Side-chain changes in a minibinder for an Aha1-like domain

The surface covered by this binder was a stretch of beta strands bordered by loops, where proline and aromatic side chains lay among charged and polar ones. It belonged to an Actinomycetes protein containing an Activator of Hsp90 ATPase homologue 1/2-like C-terminal domain. The binder, a 94-residue miniprotein, laid two helices across it.

Target sequence: MRTSIDPEATAATEPALTVERTMTASAAALYRAWTDRFGDWFAEPDTVLMRAEVDVPYFFETLFEGQRHPHHGRFVELVPDELVTLTWTNAAVQGAETVVRVDLSPAEGGCHLTLRHGGFPDDETRDQTKDAWPQVLEHLDHVIRGE

Starting binder sequence: SKEEKKEEDREFARKMKKALKRMPKMIKEYAEKNGANLLGLIGHFVKFLKEFRKVLMEDLEEEFDEFIEELKEEFKKEGIEKEFEEKLKEAEKQ

This is the structural model for those sequences.
């Protein structure tokens, strides 16, 4: 099985972060949210260009305080309902190629989600992003449950 | 069918090209806002373009070359075409 074009891209590259949350959403719903449903919870829906295949590039925009923020990358590793790893480039990481890895482990009443994010340009950017992810994940869980 | 899949790939690539043409302006804005490394930002973008070509436009060499010329025009509008060409050359060398 062929791996990513850049197999050394990992979420463990320092500076790095880890956040965890016990989600009420299922592993299957979370997997779709991180592969082809970004428009439901994170991105502007009509901007999402994404196909859940390893090495396939993706693009979408978010809207924050009246400004549009492009996000782009490619999928690095995909295990249905268990794992999504994708590269992650946007203004918040100063254009650097970072890597996000989302591990999904079924749990009673939902799913335990572990997010690892590495390859930040500096510690300050890593710390700011670590502060933001928990609320983003809380929002994700609420959106899936309200669907 | 095989023909329907090719049409889906071409439509996906078409939409991606349109979105990516907005990147030169956004790259310039990022560099100006933070004093960020312009060549580094463009280098990351060129790496993405290489991946895009390989996965979605490998059999569309002429169309991809036209797209690169369109991108050069967008970079020229922002005054950073030379930097883009430099990174394209580096990417050809690996």
């Amino acid at each position: 099985m062929r791996t990513s074009i850049d197999p050394e891209a990992t979420a463990a590259t320092e500076p790095a972060l880890t956040v965890e949350r016990t989600m009420t959403a299922s592993a299957a719903a979370l997997y779709r949210a991180w592969t082809d449903r970004f428009g439901d919870w994170f991105a502007e829906p009509d901007t999402v260009l994404m196909r859940a295949e390893v090495d396939v590039p993706y693009f979408f925009e978010t809207l924050f305080e009246g400004q549009r923020h492009p996000h782009h990358g490619r999928f690095v590793e995909l295990v249905p309902d268990e794992l999504v790893t994708l590269t992650w480039t946007n203004a918040a990481v100063q254009g650097a190629e970072t890597v996000v890895r989302v591990d999904l482990s079924p749990a009673e009443g939902g799913c335990h989600l572990t997010l690892r994010h590495g390859g930040f340009p500096d510690d300050e950017t890593r710390d700011q992003t670590k502060d933001a992810w928990p609320q983003v994940l809380e929002h994700l869980d609420h959106v899936i449950r309200g669907e | 069918s095989k023909e329907e899949k090719k049409e889906e790939d071409r439509e996906f690539a078409r939409k991606m090209k349109k979105a990516l043409k907005r990147m030169p302006k956004m790259i310039k804005e990022y560099a100006e806002k933070n004093g960020a490394n312009l060549l580094g930002l463009i280098g990351h973008f060129v790496k993405f373009l290489k991946e895009f070509r390989k996965v979605l436009m490998e059999d569309l060499e002429e169309e991809f070359d036209e797209f690169i010329e369109e991108l050069k025009e967008e970079f020229k509008k922002e005054g950073i075409e030379k930097e883009f060409e430099e990174k394209l050359k580096e990417a050809e060398k690996q």

No experiment stands behind these structures or binding outcomes; all are computed predictions. Each mutant was made from, and compared with, the best design up to that point, called the baseline.

With H44E, in the binder's second helix, predicted binding rose. His44 had rested against target Ala96, whereas Glu44 met the neighboring Gly95, and binder Met26 gained contact with target Glu61. A flexible side chain may have fitted beside this target loop more easily than a rigid imidazole ring. The mutant became the baseline.

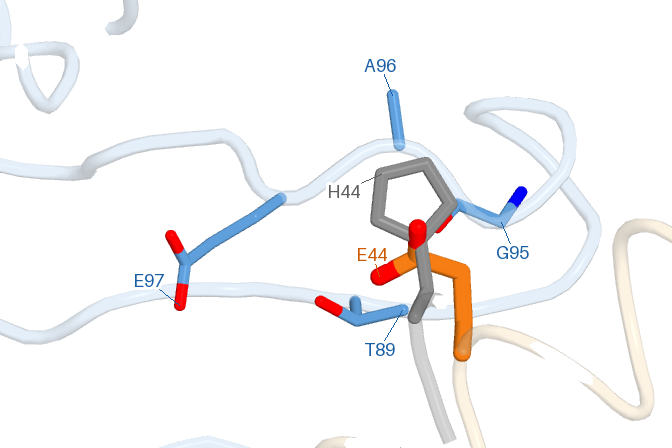
H44E, with the old side chain in gray, the new one in orange, and target Thr89, Gly95, Ala96 and Glu97 in blue. The close-ups each come from a single predicted structure, whose polar contacts are dashed; the text follows the consensus of the predictions, so the two can differ.

L20W, in the first helix, produced far looser predicted binding than the baseline. Both leucine and tryptophan lay against target Phe59, but binder Met26 lost its contacts with target Glu61 and Arg68. The bulky indole may have shifted the helix. A new contact between binder Lys33 and target Gln67 did not compensate, nor did the separation of binder Arg22 from the like-charged target Arg68. Leu20 was retained.

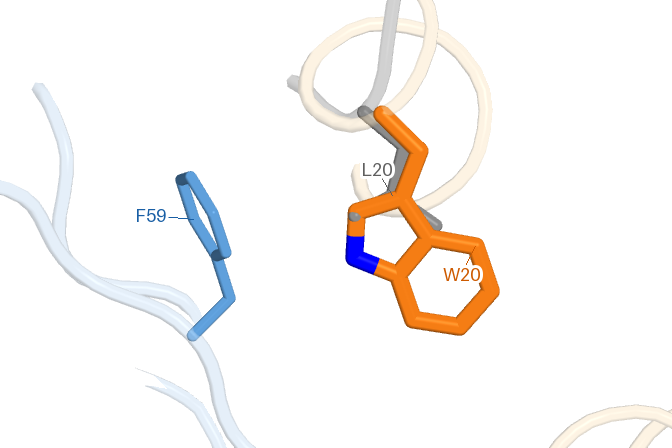
L20W beside target Phe59.

Relative to the baseline, Y30E made the modelled interaction stronger. Tyr30, in the binder's first helix, had touched target His69 and Ala91 and hydrogen-bonded to the Ala91 backbone. Glu30 kept both neighbors but bonded to His69 instead, and a carboxylate plausibly suited that histidine well. Binder Asn34 also gained a hydrogen bond to target Gln67, while binder Leu41 and Glu44 reached target Ala91 and Thr89, respectively. Contacts from binder Met16 to target Pro57 and binder Phe48 to target Gly73 were lost. Y30E was carried forward alongside H44E.

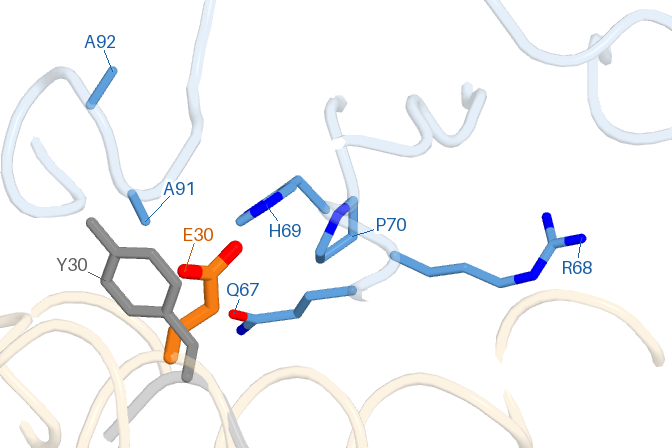
Y30E among target Gln67, His69, Pro70 and Ala91.

The model indicated that E44G strengthened the interface. Binder Glu44 had by now settled against target Thr89, Gly95 and Ala96, but close to the negative charge of Glu97. Glycine only grazed target His72 and Gly95. Meanwhile, binder Lys47 formed a salt bridge with target Glu97, and binder Leu41 reached target Gln94. Removing the side chain probably relieved repulsion and crowding, letting its neighbors engage the loop. The baseline now carried Glu30 and Gly44.

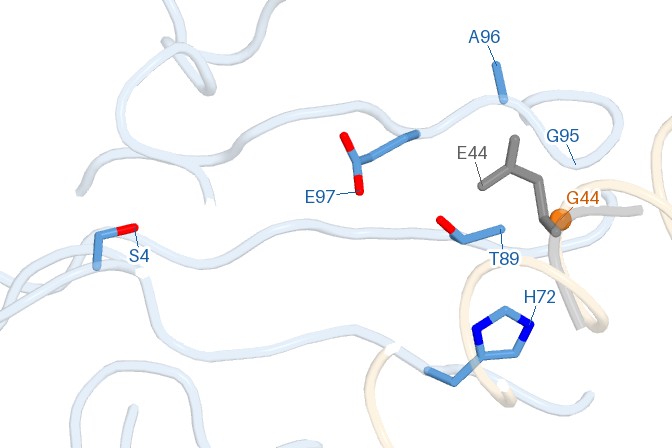
E44G with target His72, Thr89, Gly95, Ala96 and Glu97.

What K47I produced was unaltered predicted binding. Isoleucine, on the second helix, gave up the lysine's salt bridge and scarcely reached target Glu97. That ion pair may have been worth little on balance, as often happens when water competes for the charges. The mutation was not kept.

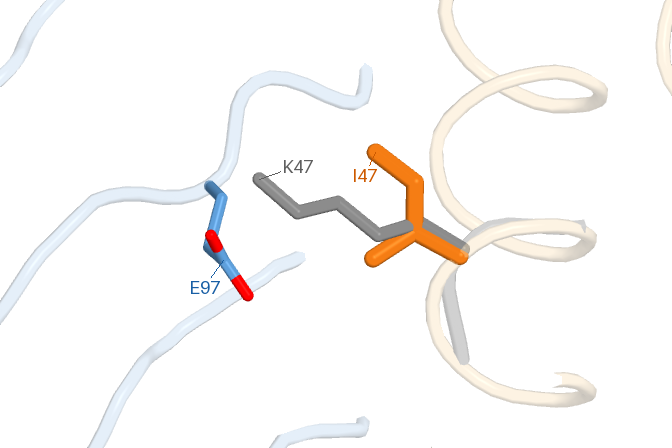
K47I beside target Glu97.

The F52L mutant seemed, by prediction, to bind about as strongly as the baseline. Both side chains made only glancing contact from the second helix to target Pro57, so the aromatic ring apparently added little to the interface. Binder Phe52 stayed.

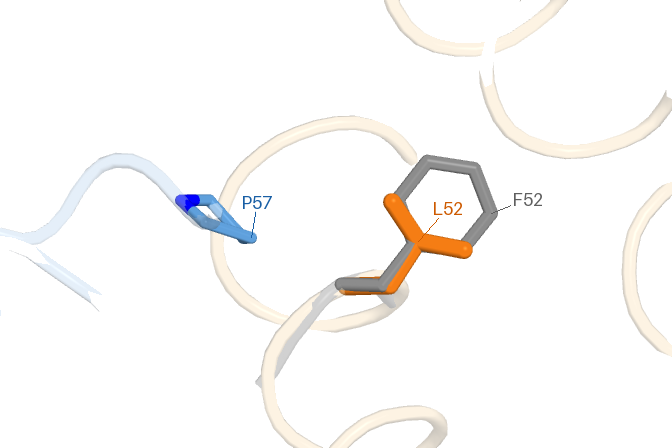
F52L beside target Pro57.

Given M26E, computed binding stayed level. Met26, in the binder's first helix, had lain across target Glu61, Arg68 and Pro70. Glutamate kept only the packing against Pro70 and brought a like charge near Glu61. The contacts did not explain why this was tolerated, and the baseline was unchanged.

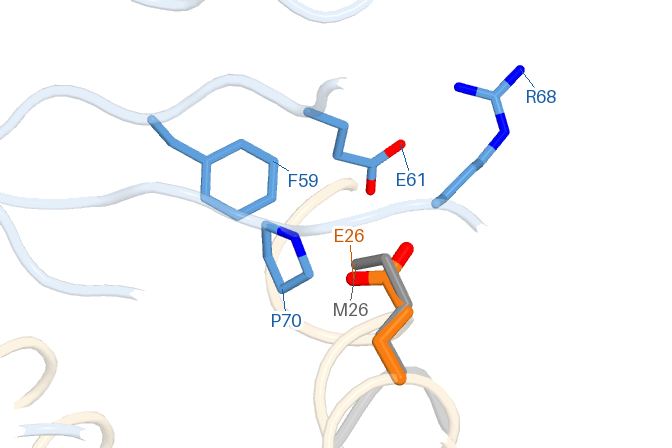
M26E with target Phe59, Glu61, Arg68 and Pro70.

K54L, compared with the baseline, gave equivalent predicted binding. Lys54, in the binder's second helix, had no lasting partner on the target, whereas leucine reached target Arg2 and Ile5. Binder Glu51 gained a salt bridge with target Arg74 but also approached target Glu97, so attraction and repulsion may have offset each other. The mutation was set aside.

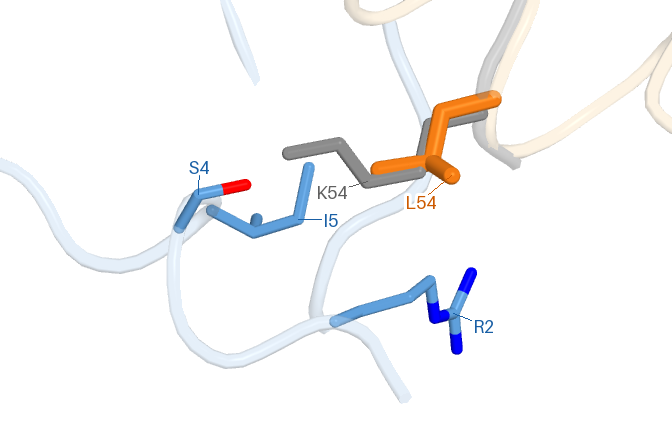
K54L near target Arg2, Ser4 and Ile5.

F48H made the modelled interaction neither stronger nor weaker. From the second helix, binder Phe48 had covered target Pro57, Tyr58, His72 and Gly73. Histidine held on to Pro57 and His72, suggesting that a smaller, more polar ring could supply enough of the packing. Phenylalanine was retained.

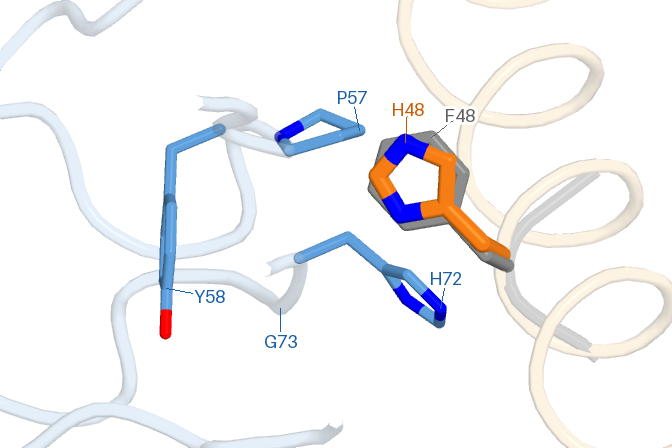
F48H against target Pro57, Tyr58, His72 and Gly73.

According to the model, F45L left the strength of the interface intact. Phenylalanine and leucine alike only brushed target His72 from the second helix, so there was probably little to lose. Binder Leu20 parted from target Phe59 at no evident cost. The baseline stood.

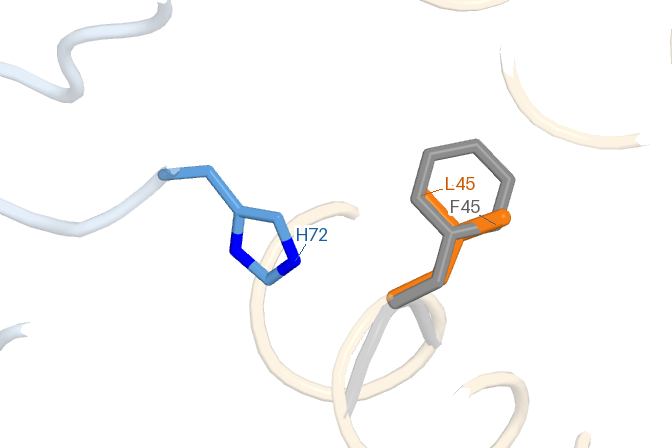
F45L beside target His72.

The predicted result of E51H was essentially unaltered binding. Histidine preserved the glutamate's contact from the second helix to target Arg74, added one with target Pro57, and hydrogen-bonded to the backbone of target Asp55. Binder Val55, however, lost touch with target Asp55 and Val56, perhaps cancelling the gain. The mutation was not adopted.

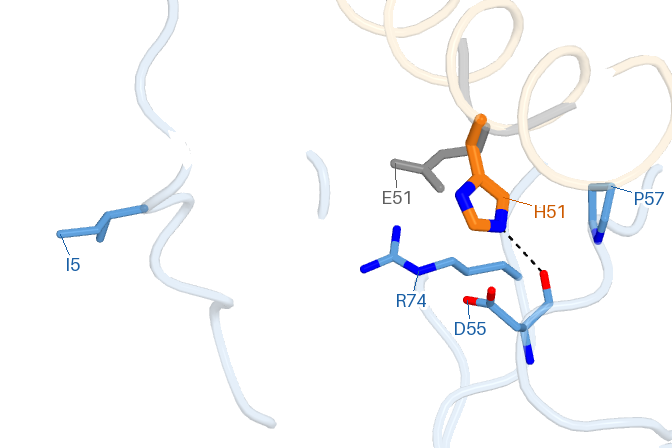
E51H with target Ile5, Asp55, Pro57 and Arg74.

The K47Y mutant appeared in the model to bind about as well as the baseline. Tyrosine still leaned on target Glu97 and replaced the lysine's salt bridge with a hydrogen bond to target Arg74. As with isoleucine, a positive charge seemed dispensable here. Binder Lys47 remained.

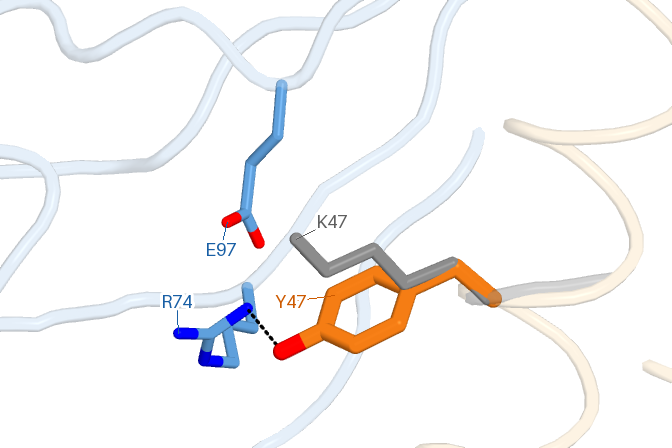
K47Y with target Arg74 and Glu97.

With G40L, predicted binding held steady. Gly40, early in the binder's second helix, had only skimmed target Gln94 and Gly95, while leucine settled against Gln94. A hydrophobic side chain probably gained little from this polar loop residue, and glycine was kept.

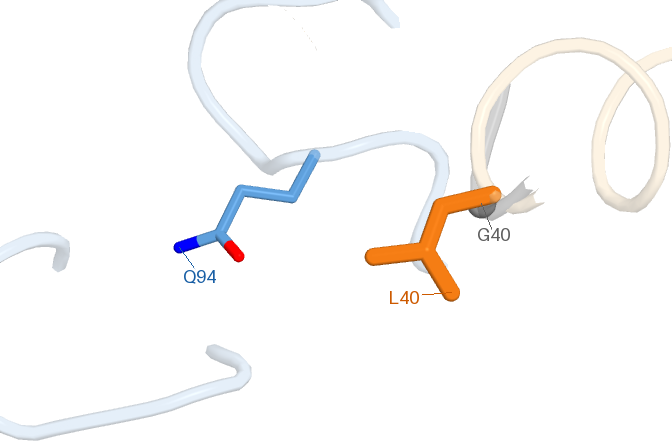
G40L beside target Gln94.

L20F produced computed binding equivalent to that of the baseline. Binder Leu20 had touched target Phe59, whereas phenylalanine found no consistent target partner. That contact thus seemed dispensable, which suggested that the earlier tryptophan penalty came from accommodating its larger double ring. Leucine stayed.

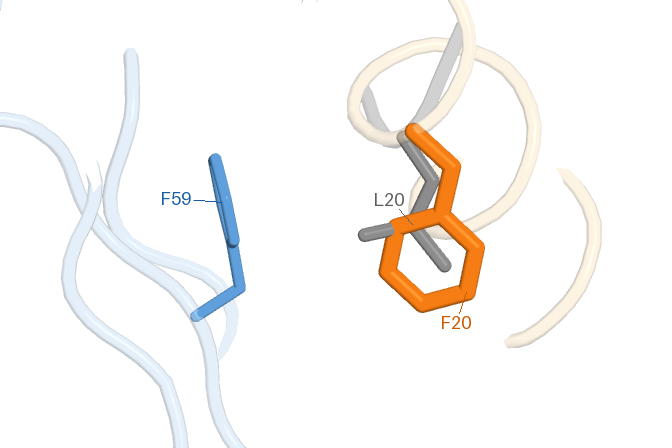
L20F with target Phe59.

Relative to the baseline, K54Y neither strengthened nor weakened the predicted interaction. Tyrosine just reached target Arg2, where lysine had made no stable contact. Binder Glu51 again paired with target Arg74 while nearing target Glu97, and binder Val55 lost target Val56. These small changes apparently balanced, and the mutation was dropped.

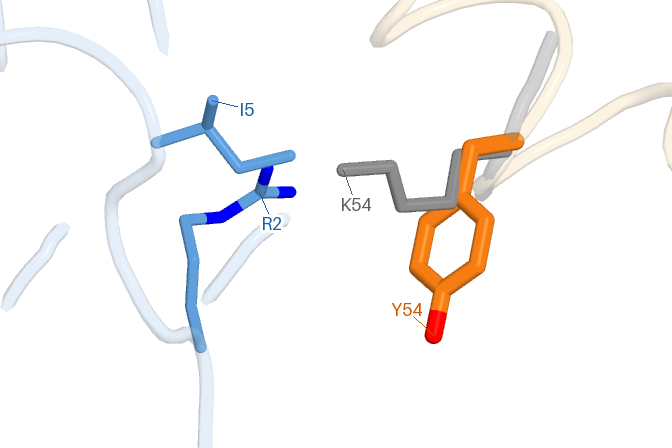
K54Y near target Arg2 and Ile5.

In the model, F12I left the interface about as strong as before. Phe12, in the binder's first helix, had spread over target Leu49, Met50, Arg51 and Val56, but isoleucine met only Arg51. The contacts offered no explanation for the absence of a penalty. Phenylalanine was kept.

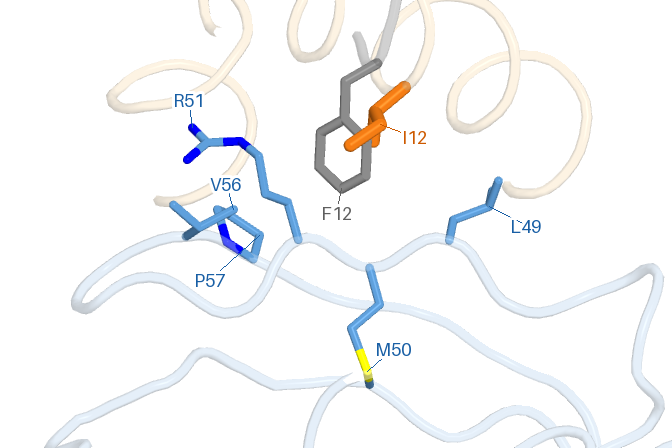
F12I among target Leu49, Met50, Arg51 and Val56.

What A36Q yielded was much the same predicted binding. Ala36, in the loop joining the binder's interface helices, had lightly touched target Ala91 and Gln94. Glutamine made fuller contact with Ala91 alone, perhaps too little to repay the ordering of a flexible side chain. It was not carried forward.

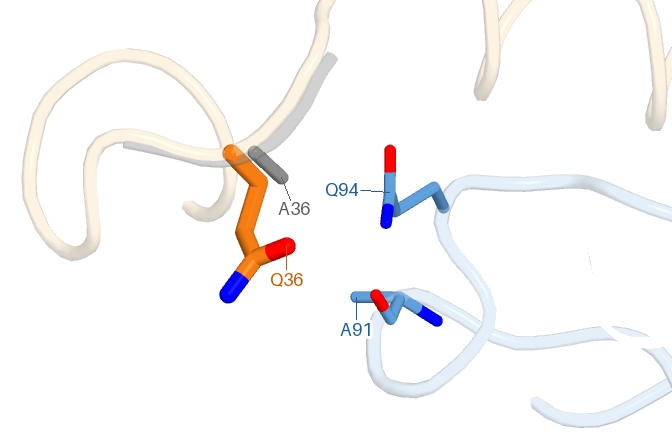
A36Q near target Ala91 and Gln94.

The best design overall was the one obtained with E44G. It differed from the start by Y30E and H44G and was predicted to bind far more strongly.

Its sequence was: SKEEKKEEDREFARKMKKALKRMPKMIKEEAEKNGANLLGLIGGFVKFLKEFRKVLMEDLEEEFDEFIEELKEEFKKEGIEKEFEEKLKEAEKQ

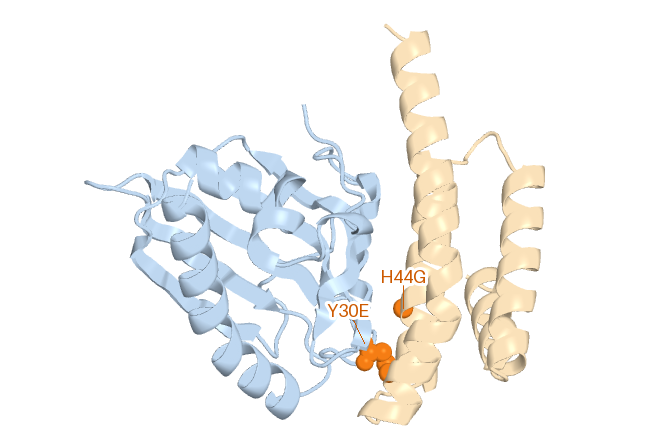
The whole final complex, with the target in pale blue, the binder in pale orange, and the positions changed by Y30E and H44G as orange spheres.

Taken together, the predictions favored a hydrophobic binder face with polar partners around it. On the first helix, Phe12, Met16, Ala19, Leu20, Met23 and Met26 covered a target patch that included Leu49, Phe59 and Pro70. On the second, Phe48, Val55 and Leu56 gathered around target Pro57. Salt bridges joined binder Lys5, Asp9, Arg22 and Lys47 to target Glu53, Arg51, Glu61 and Glu97, respectively. Many of these positions were never varied, so their importance was inferred from contacts alone. The single substitutions tried at binder positions 12, 26, 36, 40, 45, 47, 48, 51, 52 and 54 made little predicted difference.

The clearest preferences were for glutamate at binder position 30, within hydrogen-bonding reach of target His69, and glycine at position 44, apparently leaving room for the target's Gln94 to Glu97 loop. Position 20 accepted leucine or phenylalanine. The predictions argued against tryptophan at 20, against histidine or glutamate in place of glycine at 44, and against assuming that an added contact at the rim would mean tighter binding.